Scientist: An arginine stands in the middle of the helical face this nanobody covers. The target is a RelE/StbE family mRNA interferase toxin from a Rhizobium type II toxin-antitoxin system.

Target: MKVVWSTTARHDLVHIRAYIARFHPQAARKVGSHIVEAVDSISRHPELGTRTRLVDVRRLVVPGGPYVIYYRLAATSIEVLEVFDGRRAAPRTIGPEDEV

Starting nanobody: EVQLVESGGGLVEAGGSLRLSCVASGLTGDTDILAWFRQVPGQEREFVSHIWVERGETYYADSVKGRFTISRDNAKNAMYLQMNELKPDDTAVYYCAAETLDFSGNDAFIDYDFWGQGTQVTVSS

The two are predicted to dock like this:
Amino acid sequence: MKVVWSTTARHDLVHIRAYIARFHPQAARKVGSHIVEAVDSISRHPELGTRTRLVDVRRLVVPGGPYVIYYRLAATSIEVLEVFDGRRAAPRTIGPEDEV
Amino acid sequence: EVQLVESGGGLVEAGGSLRLSCVASGLTGDTDILAWFRQVPGQEREFVSHIWVERGETYYADSVKGRFTISRDNAKNAMYLQMNELKPDDTAVYYCAAETLDFSGNDAFIDYDFWGQGTQVTVSS
Repeated sequence: MKVVWSTTARHDLVHIRAYIARFHPQAARKVGSHIVEAVDSISRHPELGTRTRLVDVRRLVVPGGPYVIYYRLAATSIEVLEVFDGRRAAPRTIGPEDEV
Repeated sequence: EVQLVESGGGLVEAGGSLRLSCVASGLTGDTDILAWFRQVPGQEREFVSHIWVERGETYYADSVKGRFTISRDNAKNAMYLQMNELKPDDTAVYYCAAETLDFSGNDAFIDYDFWGQGTQVTVSS
């Protein structure tokens, strides 16, 4: 399926990589690659993420790391809504009461 | 092709000032981060400062906050590091670095890291 990165999700990935790069530049690249690989997996298996209470919005915990991806599943595409460190932040697009 | 060229390094007395320059060519994305790192032989590279080009957001390592200022000249495709109140502990090779993300691909996302060759800063006591 086609992948669309929202403006929020693009900025999220920039901030994640920039934050990690301040401590470990090579680790920042690895984390970025893991997040991109997780999104690629969603594009091949669109129902991989856990359902939320919002219609067509799902969440996926990135394997091996604390990052969480929220995405919208459409007929021909997925839209990455936000990406964040689940230990440090909560979703901004969906409230806690909208998670399953 | 992205290319980064640092300049402005040299020898300076403690308490002095120095301005580093980094000319960055080939960067075209909205998600570009330009950064300075430094390295003492036998140690890992240490973050100094970065600027998110599009948004103008800056961040500084605690060890340089208040003494160093990162800035950008869009007309010259250049980034600067103004270093004031220099200390012997600031002695290192300073590297310009660039990070950009490509969201233009349909199924793929390309992640790039680019580094300059470094410029030596030596602060004498």

Colleague: That is the target's R17, flanked by the binder's acidic CDR3 residues E99, D111 and D113. Numbering runs sequentially along each chain, with no antibody scheme. Every structure and outcome here is computed, not measured.

Scientist: Does the candidate with R55->D and E99->F gain binding?

Colleague: No, it is predicted to lose a great deal. The binder's R55 lies against the target's H11, and E99 forms a salt bridge with R17. With both replaced, no reliable pose emerges, so the cause is unclear.

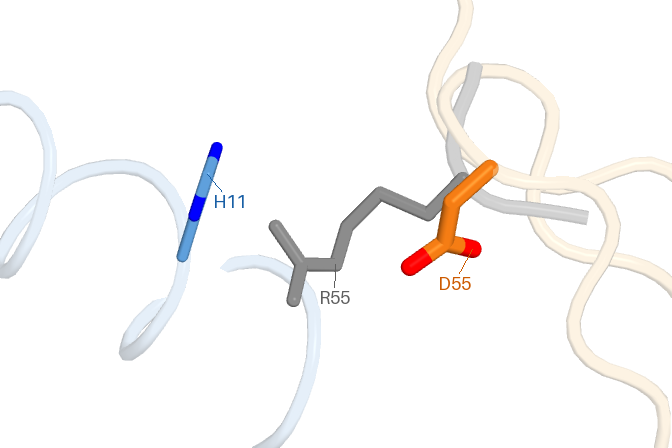
R55->D on the earlier pose near the target's H11, with the old side chain gray, the new one orange and target residues blue. Only one of the repeated predictions is pictured each time, with dashes for its possible hydrogen bonds; the discussion ignores those that don't recur across predictions.

Scientist: What do Y59->T and N106->F do to affinity?

Colleague: They sharply reduce predicted affinity. The binder's Y59 stacks against and hydrogen-bonds to the target's R22, while N106 only grazes K2 and V3. Threonine may be too short to reach R22, but the candidate has no dependable pose to check.

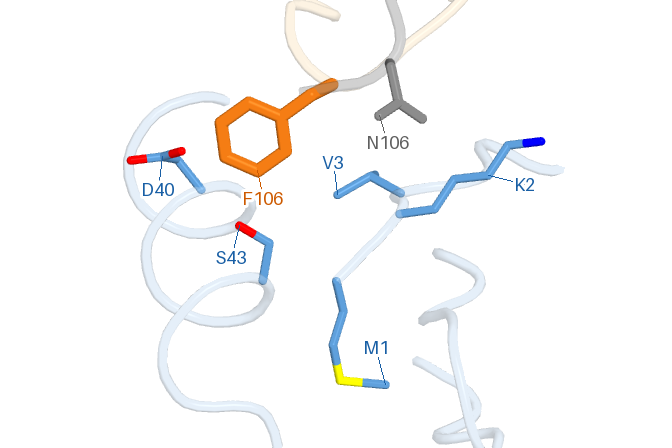
N106->F near the target's M1, K2, V3, D40 and S43.

Scientist: Is the candidate with E99->F and D107->N tighter or looser?

Colleague: Much tighter in the prediction, and both swaps are kept. F99 gives up the salt bridge but rests on the target's R17 and A21, while N107 brushes V3 and W5. Arginine's flat head and aliphatic stem can suit an aromatic neighbour. Since E99->F appears in both this gain and the earlier loss, its partner swap evidently matters.

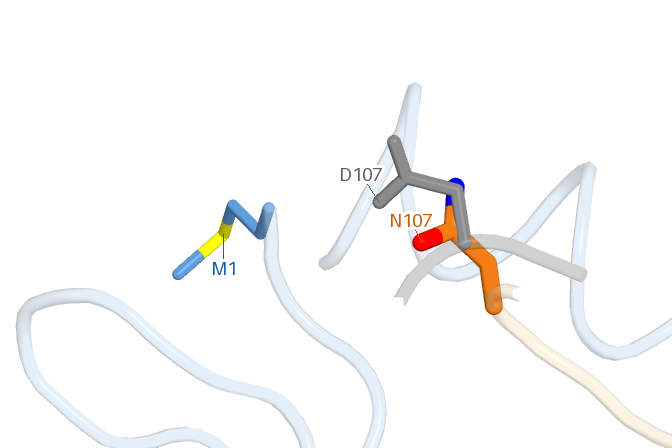
D107->N near the target's M1.

Scientist: Would you expect I33->M with F99->G to destabilise the complex?

Colleague: Yes, severely, compared with the best design so far. The binder's I33 covers the target's V14 and A18, and glycine has no side chain to cover R17 and A21. Lost packing is plausible, though the model cannot place this candidate with confidence.

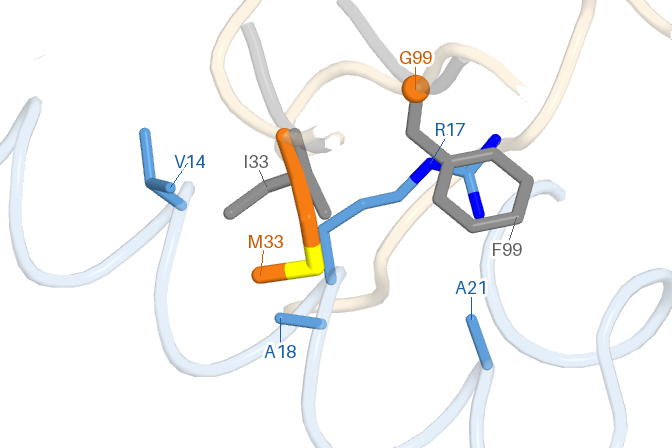
I33->M and F99->G on the earlier pose, by the target's V14, R17, A18 and A21.

Scientist: Do A108->Y and F109->M undermine the best design so far?

Colleague: No, predicted binding keeps pace, and neither is adopted. Y108 retains contact with the target's V36 and adds a hydrogen bond to D40. M109 keeps W5, L13 and V36 but loses G32, so the changes may offset each other.

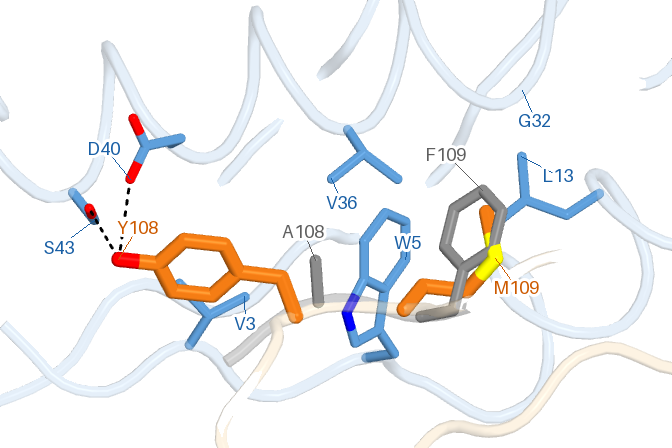
A108->Y and F109->M among the target's W5, L13, G32, V36 and D40.

Scientist: Does F99->M with F109->T count as a gain in binding?

Colleague: No, it is predicted to be about neutral, so we keep both phenylalanines. M99 covers the target's R17 and A21 as F99 does. T109 loses its contacts and the binder's D111 leaves R17, but new hydrogen bonds from N106 and N107 to the target may compensate.

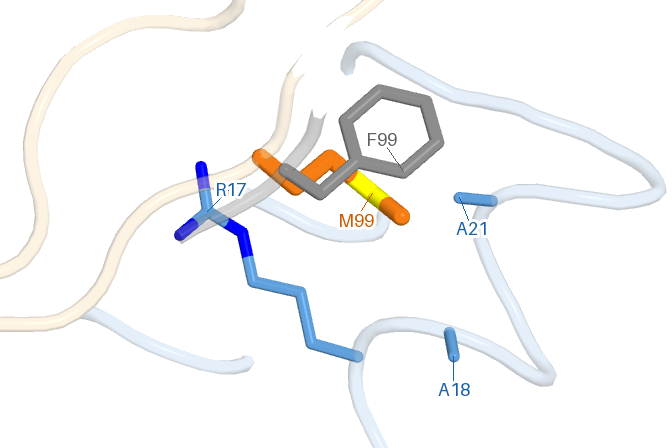
F99->M beside the target's R17, A18 and A21.

Scientist: How does affinity respond to W52->I and N106->E?

Colleague: Predicted affinity rises, and both carry forward. W52 spans the target's H11, V14 and H15, whereas the smaller I52 sits on H15 and A18. The binder's E54 gains a hydrogen bond to H11, and I33 reaches R17. E106 has no steady contact, so a better CDR2 fit is plausible, though neither swap is isolated.

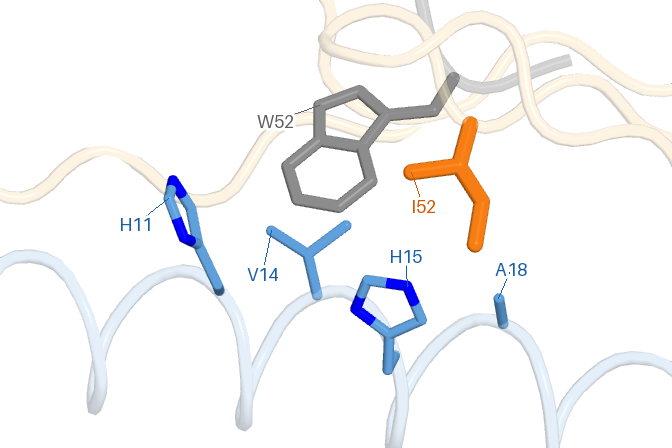
W52->I beside the target's H11, V14, H15 and A18.

Scientist: Do I52->Q and E54->H make a tighter or a looser binder?

Colleague: Looser, by prediction. H54 preserves the hydrogen bond to the target's H11, but Q52 trades H15 and A18 for V14. A polar amide probably suits that patch less than isoleucine does.

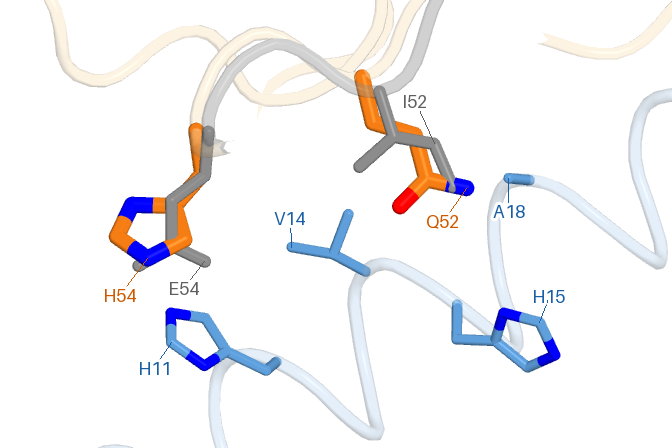
I52->Q and E54->H along the target's H11, V14, H15 and A18.

Scientist: Would F103->Y and D111->Q destabilise the complex?

Colleague: No, predicted stability stays about level, and neither is kept. Y103 hydrogen-bonds to the backbone of the target's V3 but gives up R10 and L13. Q111 replaces the R17 salt bridge with hydrogen bonds to R17, R29 and S33, suggesting this position can manage without a charge.

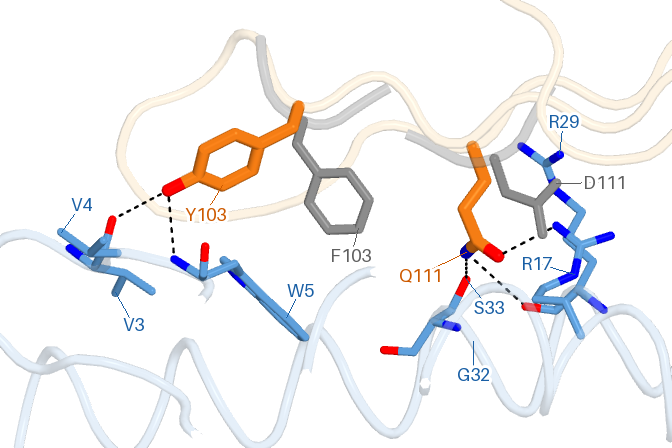
F103->Y and D111->Q near the target's V3, W5, R17, R29 and S33.

Scientist: Do D32->R and I33->L undermine what already works?

Colleague: Yes, predicted binding weakens. R32 loses the contact D32 makes with the target's V14. L33 keeps only A18, where isoleucine also covers V14 and R17. Branching may matter here, and added positive charge may suit this arginine-rich face poorly.

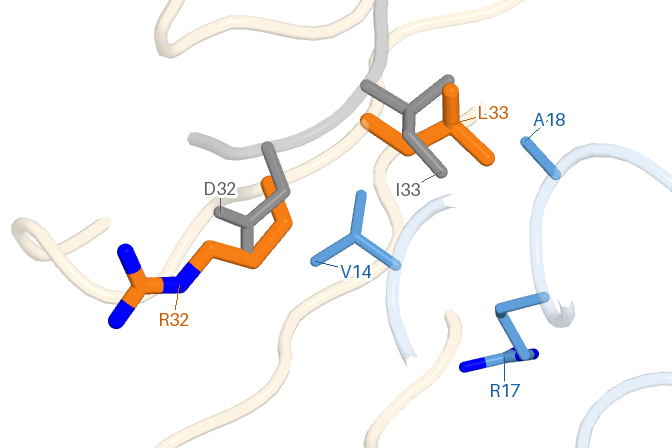
D32->R and I33->L near the target's V14, R17 and A18.

Scientist: Is L101->G with A108->W a binding gain?

Colleague: No, a large predicted loss, with no trustworthy pose. The binder's L101 lies on the target's L13 and V14, while A108 only skims W5 and V36. Glycine might leave a gap, or tryptophan might crowd the loop.

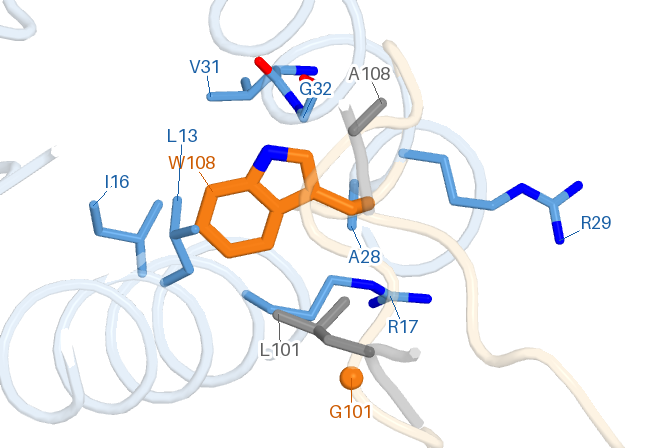
L101->G and A108->W on the earlier pose, near the target's L13, R17, R29 and G32.

Scientist: What happens to affinity with Y59->E and F99->P?

Colleague: The modelled affinity falls steeply, and no clear pose remains. The binder loses its rings against the target's R22 and R17. Glutamate could in principle pair with R22, but proline may distort CDR3, and the effects cannot be separated.

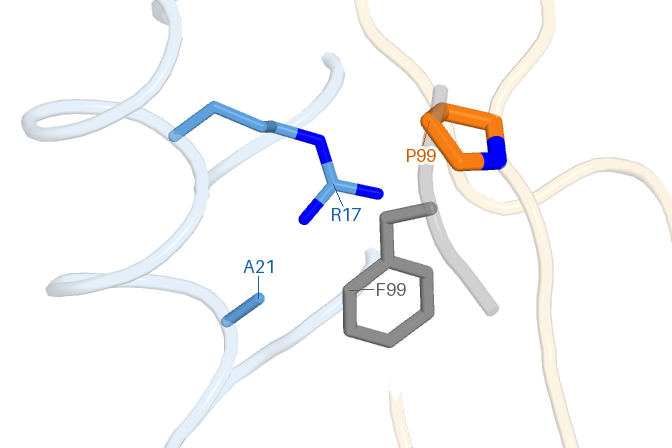
F99->P beside the target's R17 and A21.

Scientist: Tighter or looser with F103->L and F109->W?

Colleague: The prediction is looser. L103 keeps the target's W5, R10 and L13, but W109 loses W5 and L13, retaining G32 and V36. The larger ring may fit poorly, and new polar contacts elsewhere do not make up the difference.

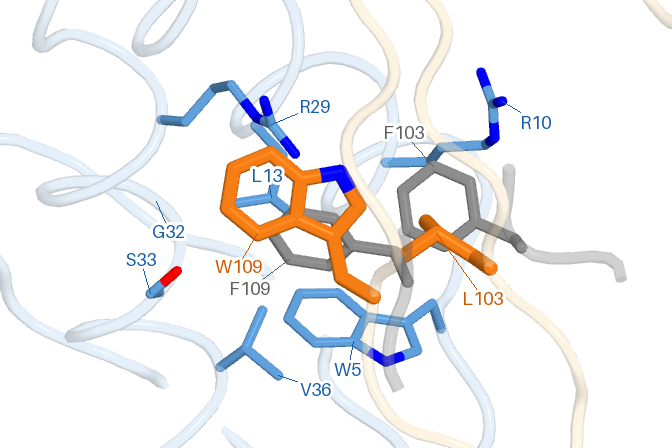
F103->L and F109->W among the target's W5, R10, L13, G32 and V36.

Scientist: Should I expect I52->G and D113->E to destabilise the complex?

Colleague: Yes, the predicted complex is far weaker, and the pose shifts. G52 loses the target's H15 and A18, while E113 moves its salt bridge from R29 to R17. Stripping the CDR2 side chain may let the binder slide.

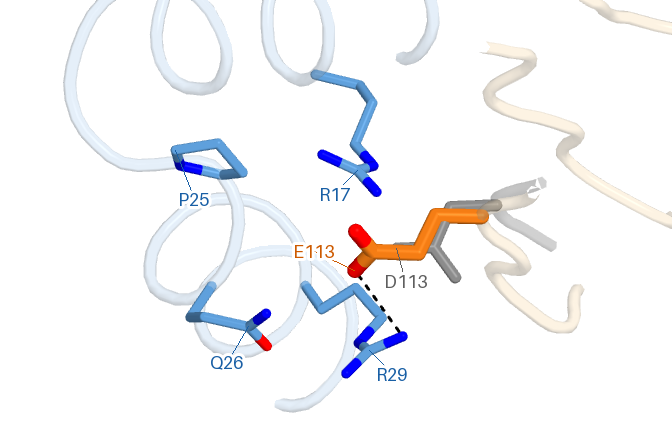
D113->E near the target's R17, P25, Q26 and R29.

Scientist: Do A108->I and D111->L undermine the best design so far?

Colleague: No, they build on its predicted binding, and both stay. I108 has no steady contact. L111 gives up a salt bridge to lie on the target's R17, R29 and G32, plausibly using the arginines' nonpolar stems. The binder's D30 and D32 gain salt bridges to R10, while L101 and E54 lose contacts, so the credit is hard to assign.

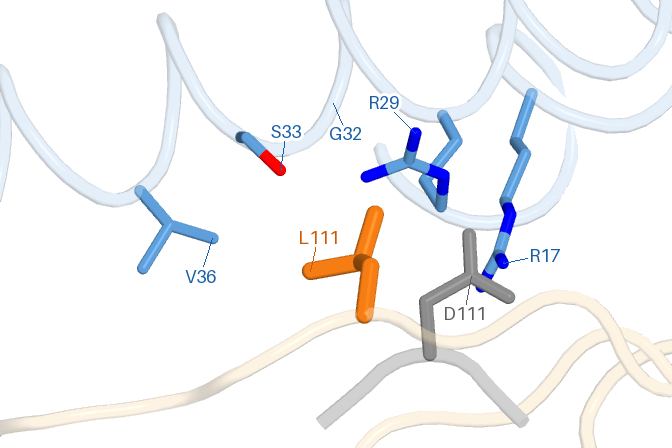
D111->L among the target's R17, R29, G32, S33 and V36.

Scientist: Does the candidate with E57->N and T100->W gain binding?

Colleague: No, it is predicted to lose heavily. N57 drops the hydrogen bond to the target's H15. W100 keeps its backbone bond to R17, but the binder's F99 leaves R17 and both R10 salt bridges vanish. The added bulk may disturb neighbouring loops.

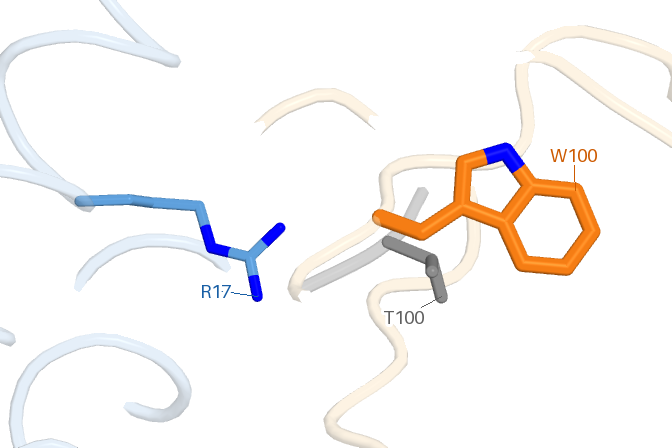
T100->W beside the target's R17.

Scientist: Which design comes out best overall?

Colleague: The one carrying W52->I, E99->F, N106->E, D107->N, A108->I and D111->L, predicted to bind far better than the start.

Its sequence is: EVQLVESGGGLVEAGGSLRLSCVASGLTGDTDILAWFRQVPGQEREFVSHIIVERGETYYADSVKGRFTISRDNAKNAMYLQMNELKPDDTAVYYCAAFTLDFSGENIFILYDFWGQGTQVTVSS

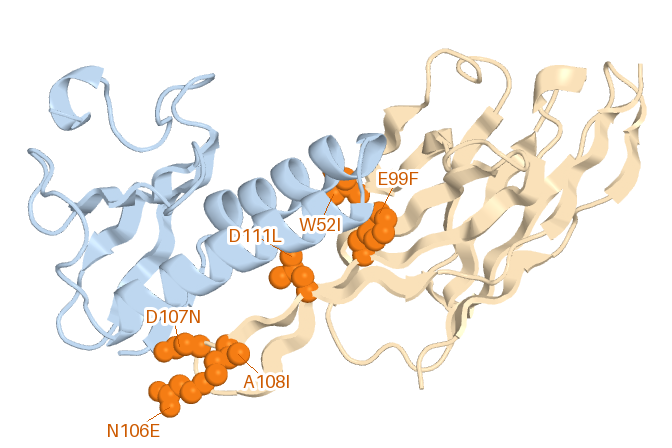
The final complex, with the target pale blue, the binder pale orange and the changed side chains as orange spheres.

Scientist: What does this target want from a binder?

Colleague: The predictions favor nonpolar side chains around the target's R17, with acids nearby. On the binder, that means phenylalanine or perhaps methionine at 99 and leucine at 111, while D113 pairs with R17 and R29, and D30 and D32 with R10. Isoleucines at 33 and 52 cover the target's V14 and A18. The binder's Y59 lies on R22, E57 bonds to H15, N107 bonds to the backbone of M1 and V3, and F109 covers W5 and V36, though it tolerates some replacement.

The predictions disfavor candidates with glycine at 52, 99 or 101, proline at 99, tryptophan at 100, 108 or 109, or no tyrosine at 59. Each of those swaps comes with a partner, so the warnings are tentative. Extra hydrogen bonds alone do not reliably improve predicted binding.